Biochemist: The target is a c-type cytochrome from Pseudomonadota: MRFALGAAVLIVVSGRLLASDADGQAALELGKDVFTSLAEPRCSVCHTLADAGAAGKVGPSLDEQQPTEDDVKLSIMEGGGVMPPYAGILTPEQIDAVAKYVSSVAGKTQ

The starting binder is a nanobody, numbered sequentially along its chain: QVQLQESGGGLVQAGGSLRLSCAASEHAFHIKTMGWFRQAPGKEREFVAAIILSDGSTYYADSVKGRFTISRDNAKRTQYLQMSSLKPEDTAVYYCAASLWYTSGDDENWYNYWGQGTQVTVSS

Backbone model:
């Protein structure tokens, strides 16, 4: 009667779609993927963002700055300093997703 | 797109004063920090001064403290660098810069927009 695999309970539902909220969750997961992996160079190597496990120090700490979605989007599109502009490199959907992700998690305790 | 335009550069004698201006165009309401950098020929670009627009906090490189004052006219979206007691070592191209980030100003990697530069020449 005891299933030591009750821990599987927490994992099985991680990617499961459950309604229109699943679309919002998928967009945030895309934004995190852009931040950690899909952008080239990766955002995580230059920026601190605790939710993403990122501790980069070349650019500003996003947890300290707590930028708005529009601030993030503008910065990604136009670049600045050693940050390249990503307009034309990332898709508009990817830019929107990472801007939404960063603005929603920056400065949040976990 | 934010565009920055410097003015007020020129030739001045040592001990003199000069006021630089930097006007920002569209999108200026997103800017959090304004700064000045300078570059002498053959030297790396160096930080001069910064002002955080939300609270007016100012920061200066040690080499200019007490001689230079950064200020801001928010209504005109214009910042100023008042330079006094100028030395030949202050001879450089001066760049206005703007950041979408809050910063104490000394790391140029944080600045998103840069002006074309204005020449300041201090003769002995």
């Amino acid at each position: 009667m005891r299933f030591a695999l009750g821990a599987a309970v927490l994992i099985v539902v991680s990617g499961r779609l459950l309604a229109s909220d699943a679309d919002g969750q998928a967009a945030l997961e895309l934004g995190k993927d852009v931040f950690t992996s899909l952008a080239e160079p990766r955002c995580s190597v230059c920026h601190t963002l605790a939710d993403a496990g990122a501790a980069g120090k070349v650019g500003p700490s996003l947890d300290e700055q707590q930028p708005t979605e529009d601030d993030v989007k503008l910065s990604i599109m136009e670049g600045g300093g050693v940050m390249p502009p990503y307009a034309g490199i990332l898709t508009p959907e990817q830019i929107d997703a990472v801007a939404k992700y960063v603005s929603s998690v920056a400065g949040k305790t976990q | 797109q934010v565009q920055l335009q410097e003015s007020g550069g020129g030739l001045v004698q040592a001990g003199g004063s000069l006021r630089l201006s930097c006007a920002a165009s569209e999108h200026a309401f997103h800017i959090k920090t304004m700064g000045w950098f300078r570059q002498a020929p053959g030297k790396e670009r160096e930080f001069v001064a910064a002002i955080i627009l939300s609270d007016g906090s100012t920061y200066y490189a040690d080499s200019v403290k007490g001689r230079f004052t950064i200020s801001r006219d928010n209504a005109k979206r214009t910042q100023y660098l008042q330079m006094s007691s100028l030395k030949p070592e202050d001879t450089a191209v001066y760049y206005c810069a703007a950041s979408l980030w809050y910063t104490s100003g000394d790391d140029e990697n944080w600045y998103n927009y840069w002006g074309q530069g204005t020449q300041v020449t201090v003769s002995s």

How does it sit?

Structural biologist: Mostly through CDR3, which spans a helical patch and neighboring glycine-rich loops on the target. From CDR1, His30 hydrogen-bonds to target Asp71, and Lys32 forms a salt bridge with that same aspartate. These structures, like every change in binding we discuss, come from computation rather than measurement.

Biochemist: What does mutating the binder's CDR3 with Leu100→Thr + Tyr113→Leu do?

Structural biologist: It is computed to be strongly unfavorable. Leu100 rests against target Leu74 and Ser75, and Tyr113 hydrogen-bonds to target Glu78. Threonine offers less greasy surface and leucine has no hydroxyl, but the candidate has no reliable pose to show which matters.

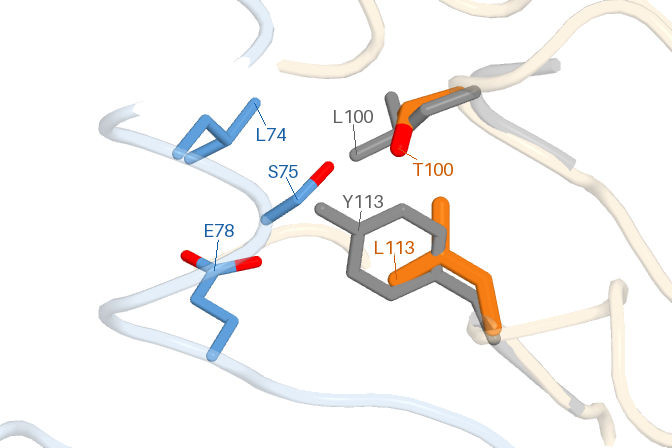
Leu100→Thr + Tyr113→Leu overlaid on the earlier pose by Leu74, Ser75 and Glu78, with old side chains gray, new ones orange and target residues blue. Throughout, dashed lines are the polar contacts of just the one model drawn; only those that persist from model to model count as bonds in the text.

Biochemist: And Trp101→Leu + Asn112→Leu?

Structural biologist: That pair is also computed to be very unfavorable. Trp101 covers target Pro60, Leu62, Gln65 and Pro67, while Asn112 hydrogen-bonds to the backbone of target Gly79. Leucine can match neither the broad ring nor the polar amide, which may be why no convincing complex emerges.

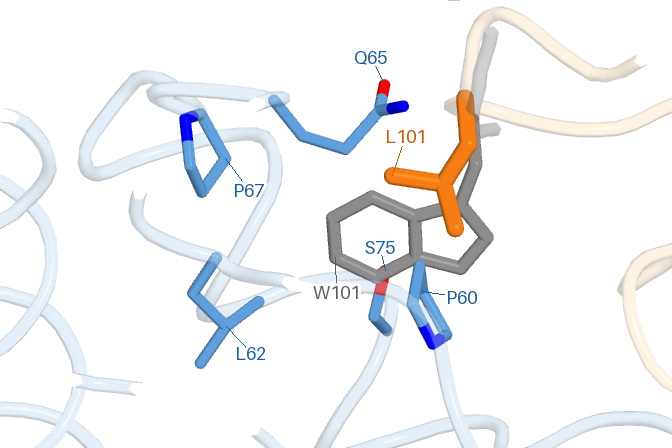
Trp101→Leu beside target Pro60, Leu62, Gln65 and Pro67.

Biochemist: How about Asn109→His + Tyr113→Glu?

Structural biologist: The candidate is computed to be highly unfavorable. Asn109 lies against target Val82, where histidine adds bulk, and Glu113 would bring a negative charge toward target Glu78. Repulsion is plausible, though the new placement is uncertain.

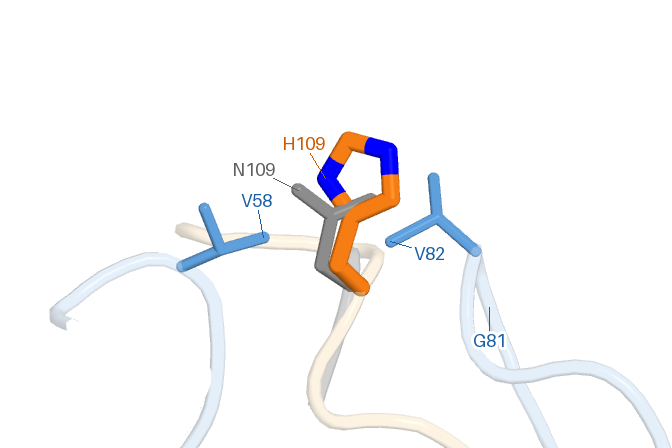
Asn109→His overlaid on the earlier pose near target Val58, Gly81 and Val82.

Biochemist: What comes of Asp107→Ser + Tyr111→His + Asn112→Gln?

Structural biologist: They are computed to be unfavorable, though less severely. Asp107 only grazes target Val58, and Tyr111 bonds backbone to backbone with target Gly81. Glutamine keeps Asn112's amide but extends it, perhaps overshooting target Gly79. Without a dependable pose, that remains a guess.

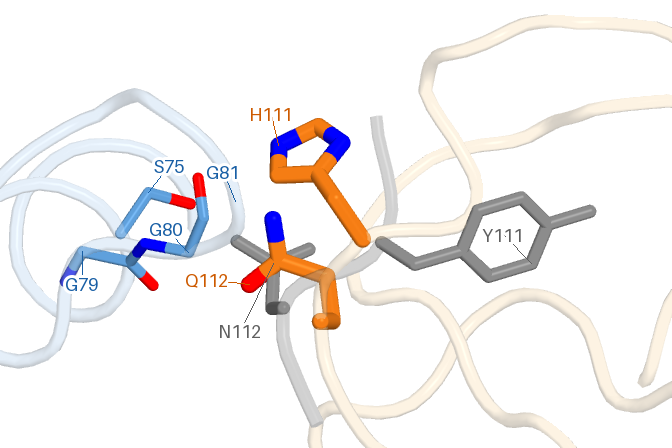
Asn112→Gln + Tyr111→His near target Gly79, Gly80 and Gly81.

Biochemist: Take Tyr102→Asn + Asn109→Arg + Tyr113→Asn.

Structural biologist: This set is computed to be unfavorable by a wide margin. Tyr102 leans on target Gln65 and also makes a backbone hydrogen bond with it. Two aromatic contacts give way to short amides, and a long cation replaces the asparagine by target Val82. Where the binder then sits is unresolved.

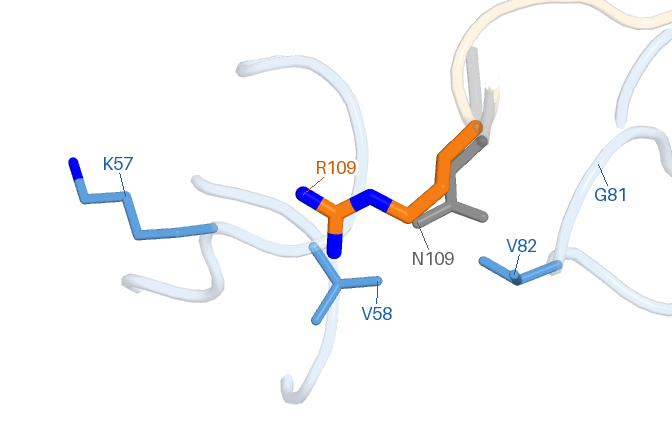
Asn109→Arg near target Lys57, Val58 and Val82.

Biochemist: What about Tyr102→Phe + Tyr111→Lys?

Structural biologist: Together they are computed to be strongly unfavorable, with no trustworthy pose. The original hydrogen bonds, to target Gln65 and Gly81, involve backbone, and phenylalanine keeps the ring, so the contacts don't readily explain it.

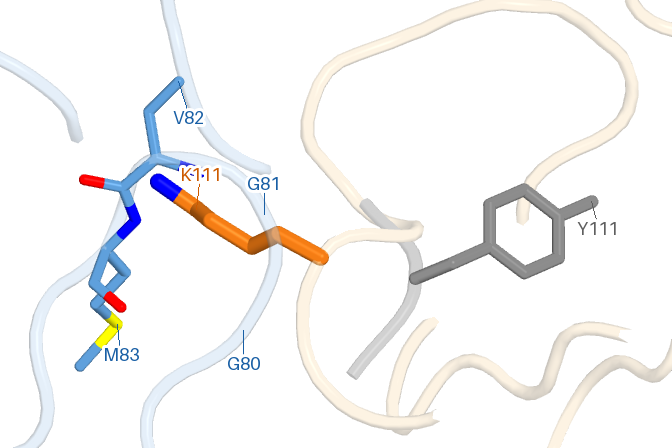
Tyr111→Lys overlaid on the earlier pose beside target Gly81, Val82 and Met83.

Biochemist: And Trp101→Thr + Tyr113→Arg?

Structural biologist: Again the change is computed to be very unfavorable. Arginine could in principle pair with target Glu78, but no credible complex shows it doing so. Threonine is probably too small to cover the patch around target Pro60 and Leu62.

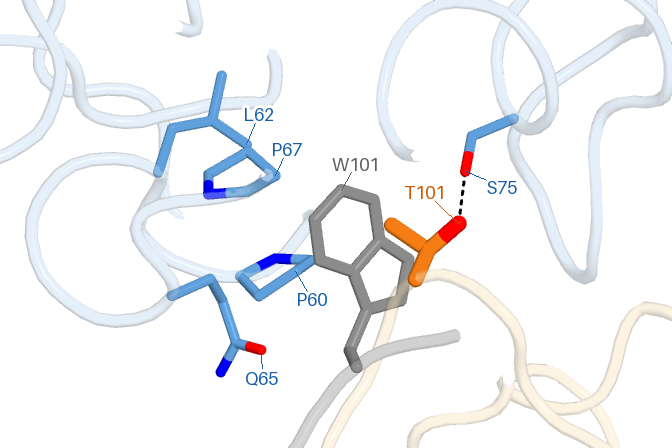
Trp101→Thr beside target Pro60, Leu62, Gln65 and Pro67.

Biochemist: How does Leu53→Trp + Asn109→Ser + Asn112→Asp fare?

Structural biologist: It is computed to be heavily unfavorable, and the pose is indeterminate. Leu53, in CDR2, has no lasting target contact to lose, and serine trims the side chain by target Val82. Unlike asparagine, charged aspartate cannot donate a hydrogen bond, a possible problem at the backbone of target Gly79.

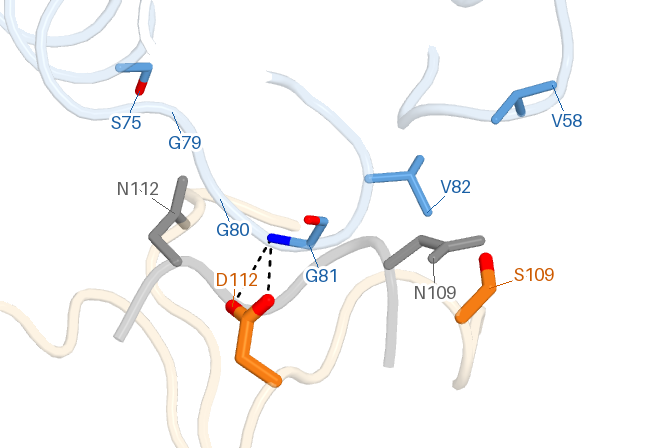
Asn109→Ser + Asn112→Asp near target Gly79, Gly81 and Val82.

Biochemist: What happens with Leu100→Ile + Tyr111→His?

Structural biologist: The result is computed to be strongly unfavorable, with no firm placement. Isoleucine branches closer to the backbone and may fit target Leu74 and Ser75 poorly. But histidine also replaces the tyrosine by target Gly81, so either could be responsible.

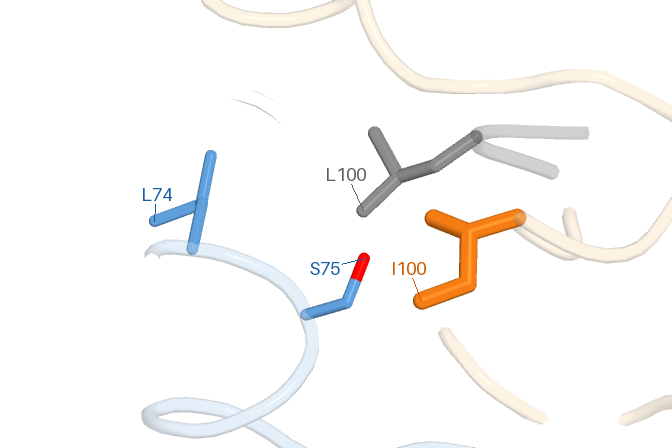
Leu100→Ile against target Leu74 and Ser75.

Biochemist: Consider His30→Phe + Tyr102→Thr + Tyr113→His.

Structural biologist: That combination is computed to be highly unfavorable. Phenylalanine might still touch target Leu74, but it cannot make His30's hydrogen bond to target Asp71. The side chains facing target Gln65 and Glu78 shrink too, and no reliable arrangement is found.

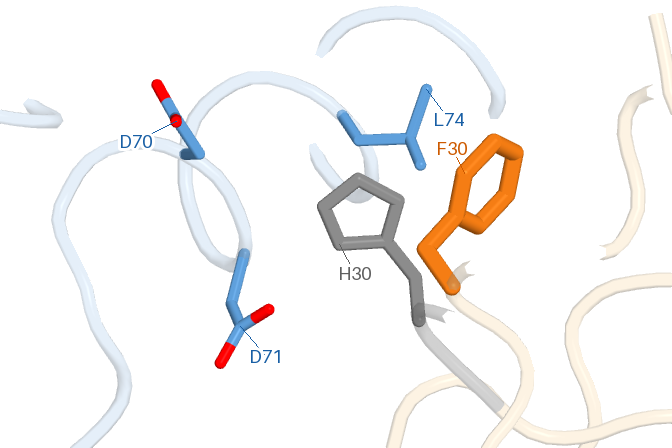
His30→Phe near target Asp70, Asp71 and Leu74.

Biochemist: What about Leu100→Phe + Tyr113→Phe?

Structural biologist: This is computed to be favorable, and it replaces the start as the best design so far. The pose shifts. Phe100 leaves target Leu74, keeps Ser75 and reaches Gly79 and Met83, suggesting room for a larger hydrophobic group. Phe113 still lies against target Glu78 without a hydrogen bond, while binder His30 and the backbone of binder Val2 now bond to that glutamate. Trp101 trades target Pro67 for His47, and Tyr111 loses its bond to target Gly81.

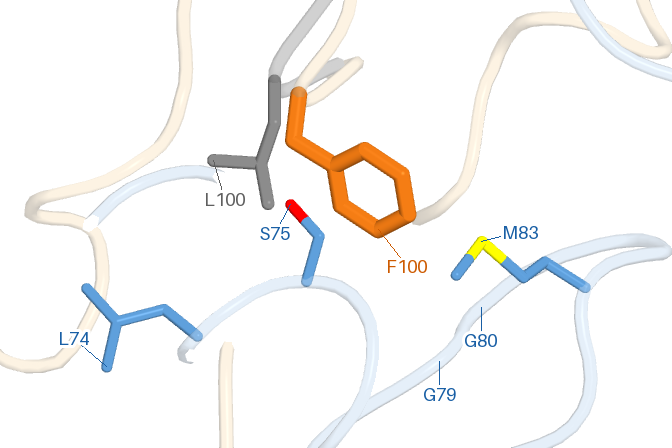
Leu100→Phe among target Leu74, Ser75, Gly79 and Met83.

Biochemist: From there, what does His30→Arg + Phe100→Leu + Trp110→Phe do?

Structural biologist: It is computed to be unfavorable. Arg30 forms a salt bridge with target Asp71 and touches Asp70 and Leu74, in place of histidine's bond to Glu78. Leu100 returns to target Leu74 and Ser75, and Phe110 keeps tryptophan's contact with target Pro60. As the pose moves, Trp101 swaps target His47 back for Pro67, Val2 loses its bond, and Tyr102 stops leaning on target Gln65. The new salt bridge apparently cannot make up for the losses.

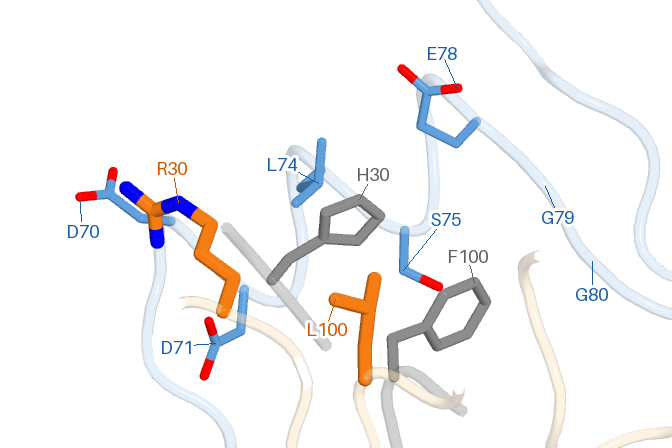
His30→Arg + Phe100→Leu near target Asp71, Leu74, Ser75 and Glu78.

Biochemist: And Tyr102→Pro + Trp110→Gln?

Structural biologist: Against the best design so far, they are computed to be very unfavorable, leaving no dependable pose. Proline constrains the loop and lacks a backbone NH, which could disrupt the bond to target Gln65. Glutamine removes the aromatic face lying against target Pro60.

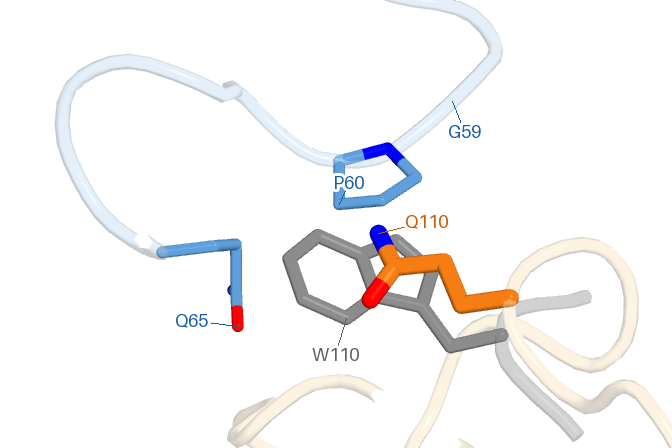
Trp110→Gln near target Gly59, Pro60 and Gln65.

Biochemist: How about Phe100→Leu + Phe113→Lys?

Structural biologist: That candidate is computed to be unfavorable. Leu100 gives up target Gly79 and Met83 for Leu74, and Lys113 only brushes target Glu78 despite their opposite charges. The binder shifts, losing His30's bond to target Glu78, Trp101's contact with target His47 and a bond from Asn112 to the backbone of target Gly80. The rings may seat the loop better, though their effects aren't separated.

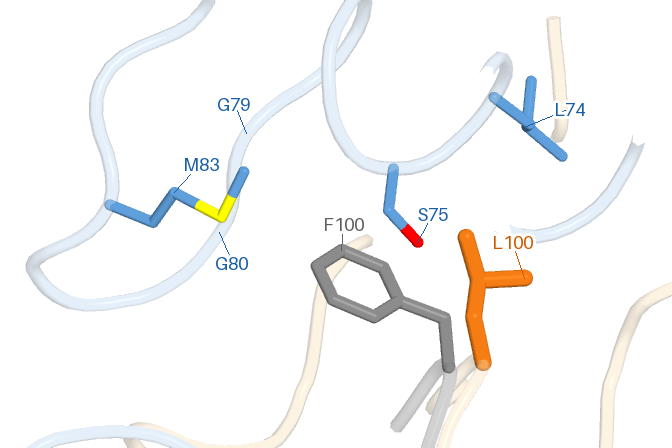
Phe100→Leu among target Leu74, Ser75, Gly79 and Met83.

Biochemist: What does Thr103→Leu + Asn109→Gly give?

Structural biologist: The pair is computed to be favorable and joins Phe100 and Phe113 in the best design so far. Position 103 has no persistent target contact before or after, and 109 only skims target Val82 either way. The visible gain is at Trp110, which now hydrogen-bonds to the backbone of target Val58 and rests on Gly59. Glycine's flexibility may let its neighbor settle, but Leu103 could contribute too.

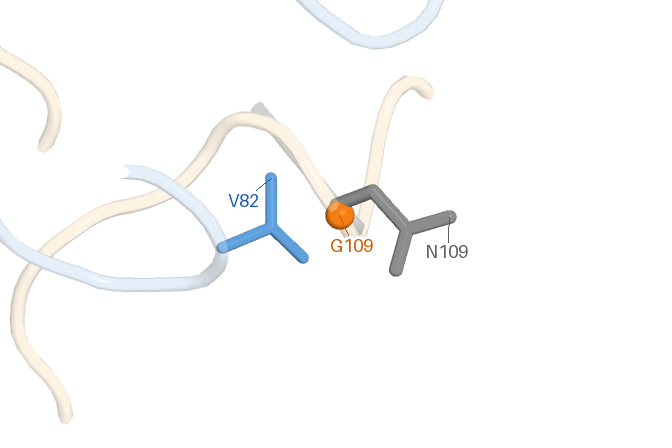
Asn109→Gly beside target Val82.

Biochemist: And Ala28→Ser + Phe29→Glu + Phe113→Tyr?

Structural biologist: These are computed to be favorable, and all three are kept. The restored hydroxyl at 113 hydrogen-bonds to target Glu78, while Val2 and His30 let go of it. His30 instead bonds to target Asp71 and touches Asp70, and Phe100 exchanges target Gly79 for Leu74. In CDR1, position 28 still has no regular target contact, and Glu29 gives up phenylalanine's contact with target Leu74 to sit near the like-charged Asp70. That looks costly, so it may simply be tolerated.

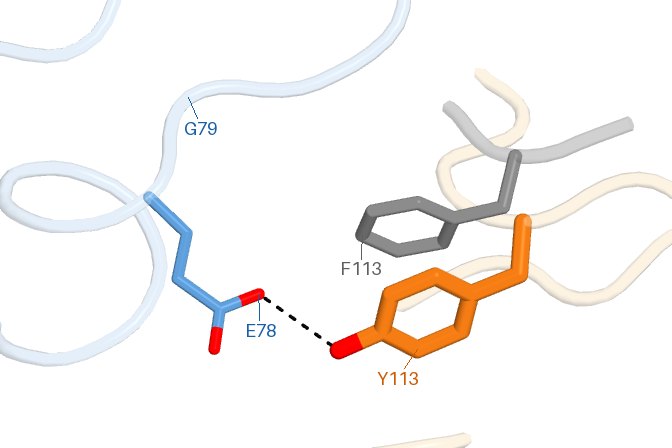
Phe113→Tyr beside target Glu78 and Gly79.

Biochemist: Which design is best overall?

Structural biologist: That one, carrying Ala28→Ser + Phe29→Glu + Leu100→Phe + Thr103→Leu + Asn109→Gly. It is computed to be far more favorable than the start, with a confidently predicted interface.

Its sequence is: QVQLQESGGGLVQAGGSLRLSCAASEHSEHIKTMGWFRQAPGKEREFVAAIILSDGSTYYADSVKGRFTISRDNAKRTQYLQMSSLKPEDTAVYYCAASFWYLSGDDEGWYNYWGQGTQVTVSS

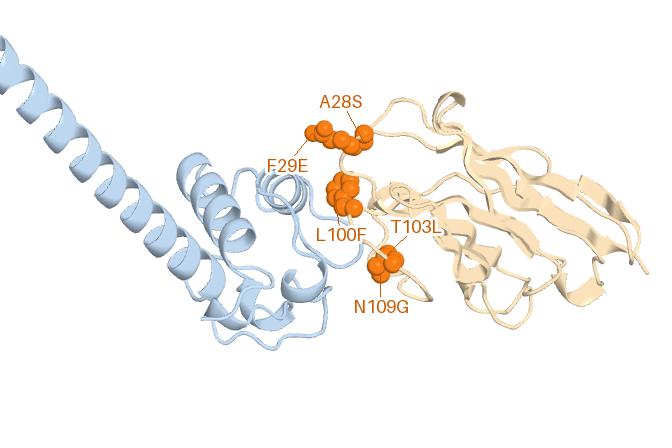
The whole final complex, with the target pale blue, the binder pale orange and side chains that differ from the start as orange spheres.

Biochemist: So what does this target want from a binder?

Structural biologist: The predictions favor an aromatic CDR3 with polar groups at particular spots. Phe100 covers target Leu74 and Ser75, Trp101 spans target His47, Pro60, Leu62 and Gln65, Tyr102 meets target Gln65, and Trp110 lies along target Val58 to Pro60. The target's loop backbone offers hydrogen bonds: Val82 to the binder's small, flexible Gly109, Gly81 to Tyr111, and Gly79 to the short amide of Asn112. The acidic helix suits donors, with His30 and Lys32 at target Asp71 and Tyr113 at target Glu78, although phenylalanine also serves at 113.

The predictions argue against shrinking the aromatic side chains, replacing Tyr111 or Asn112, or putting a charge at 113, even a complementary one. Every candidate combines mutations, so these are patterns rather than verdicts on single residues.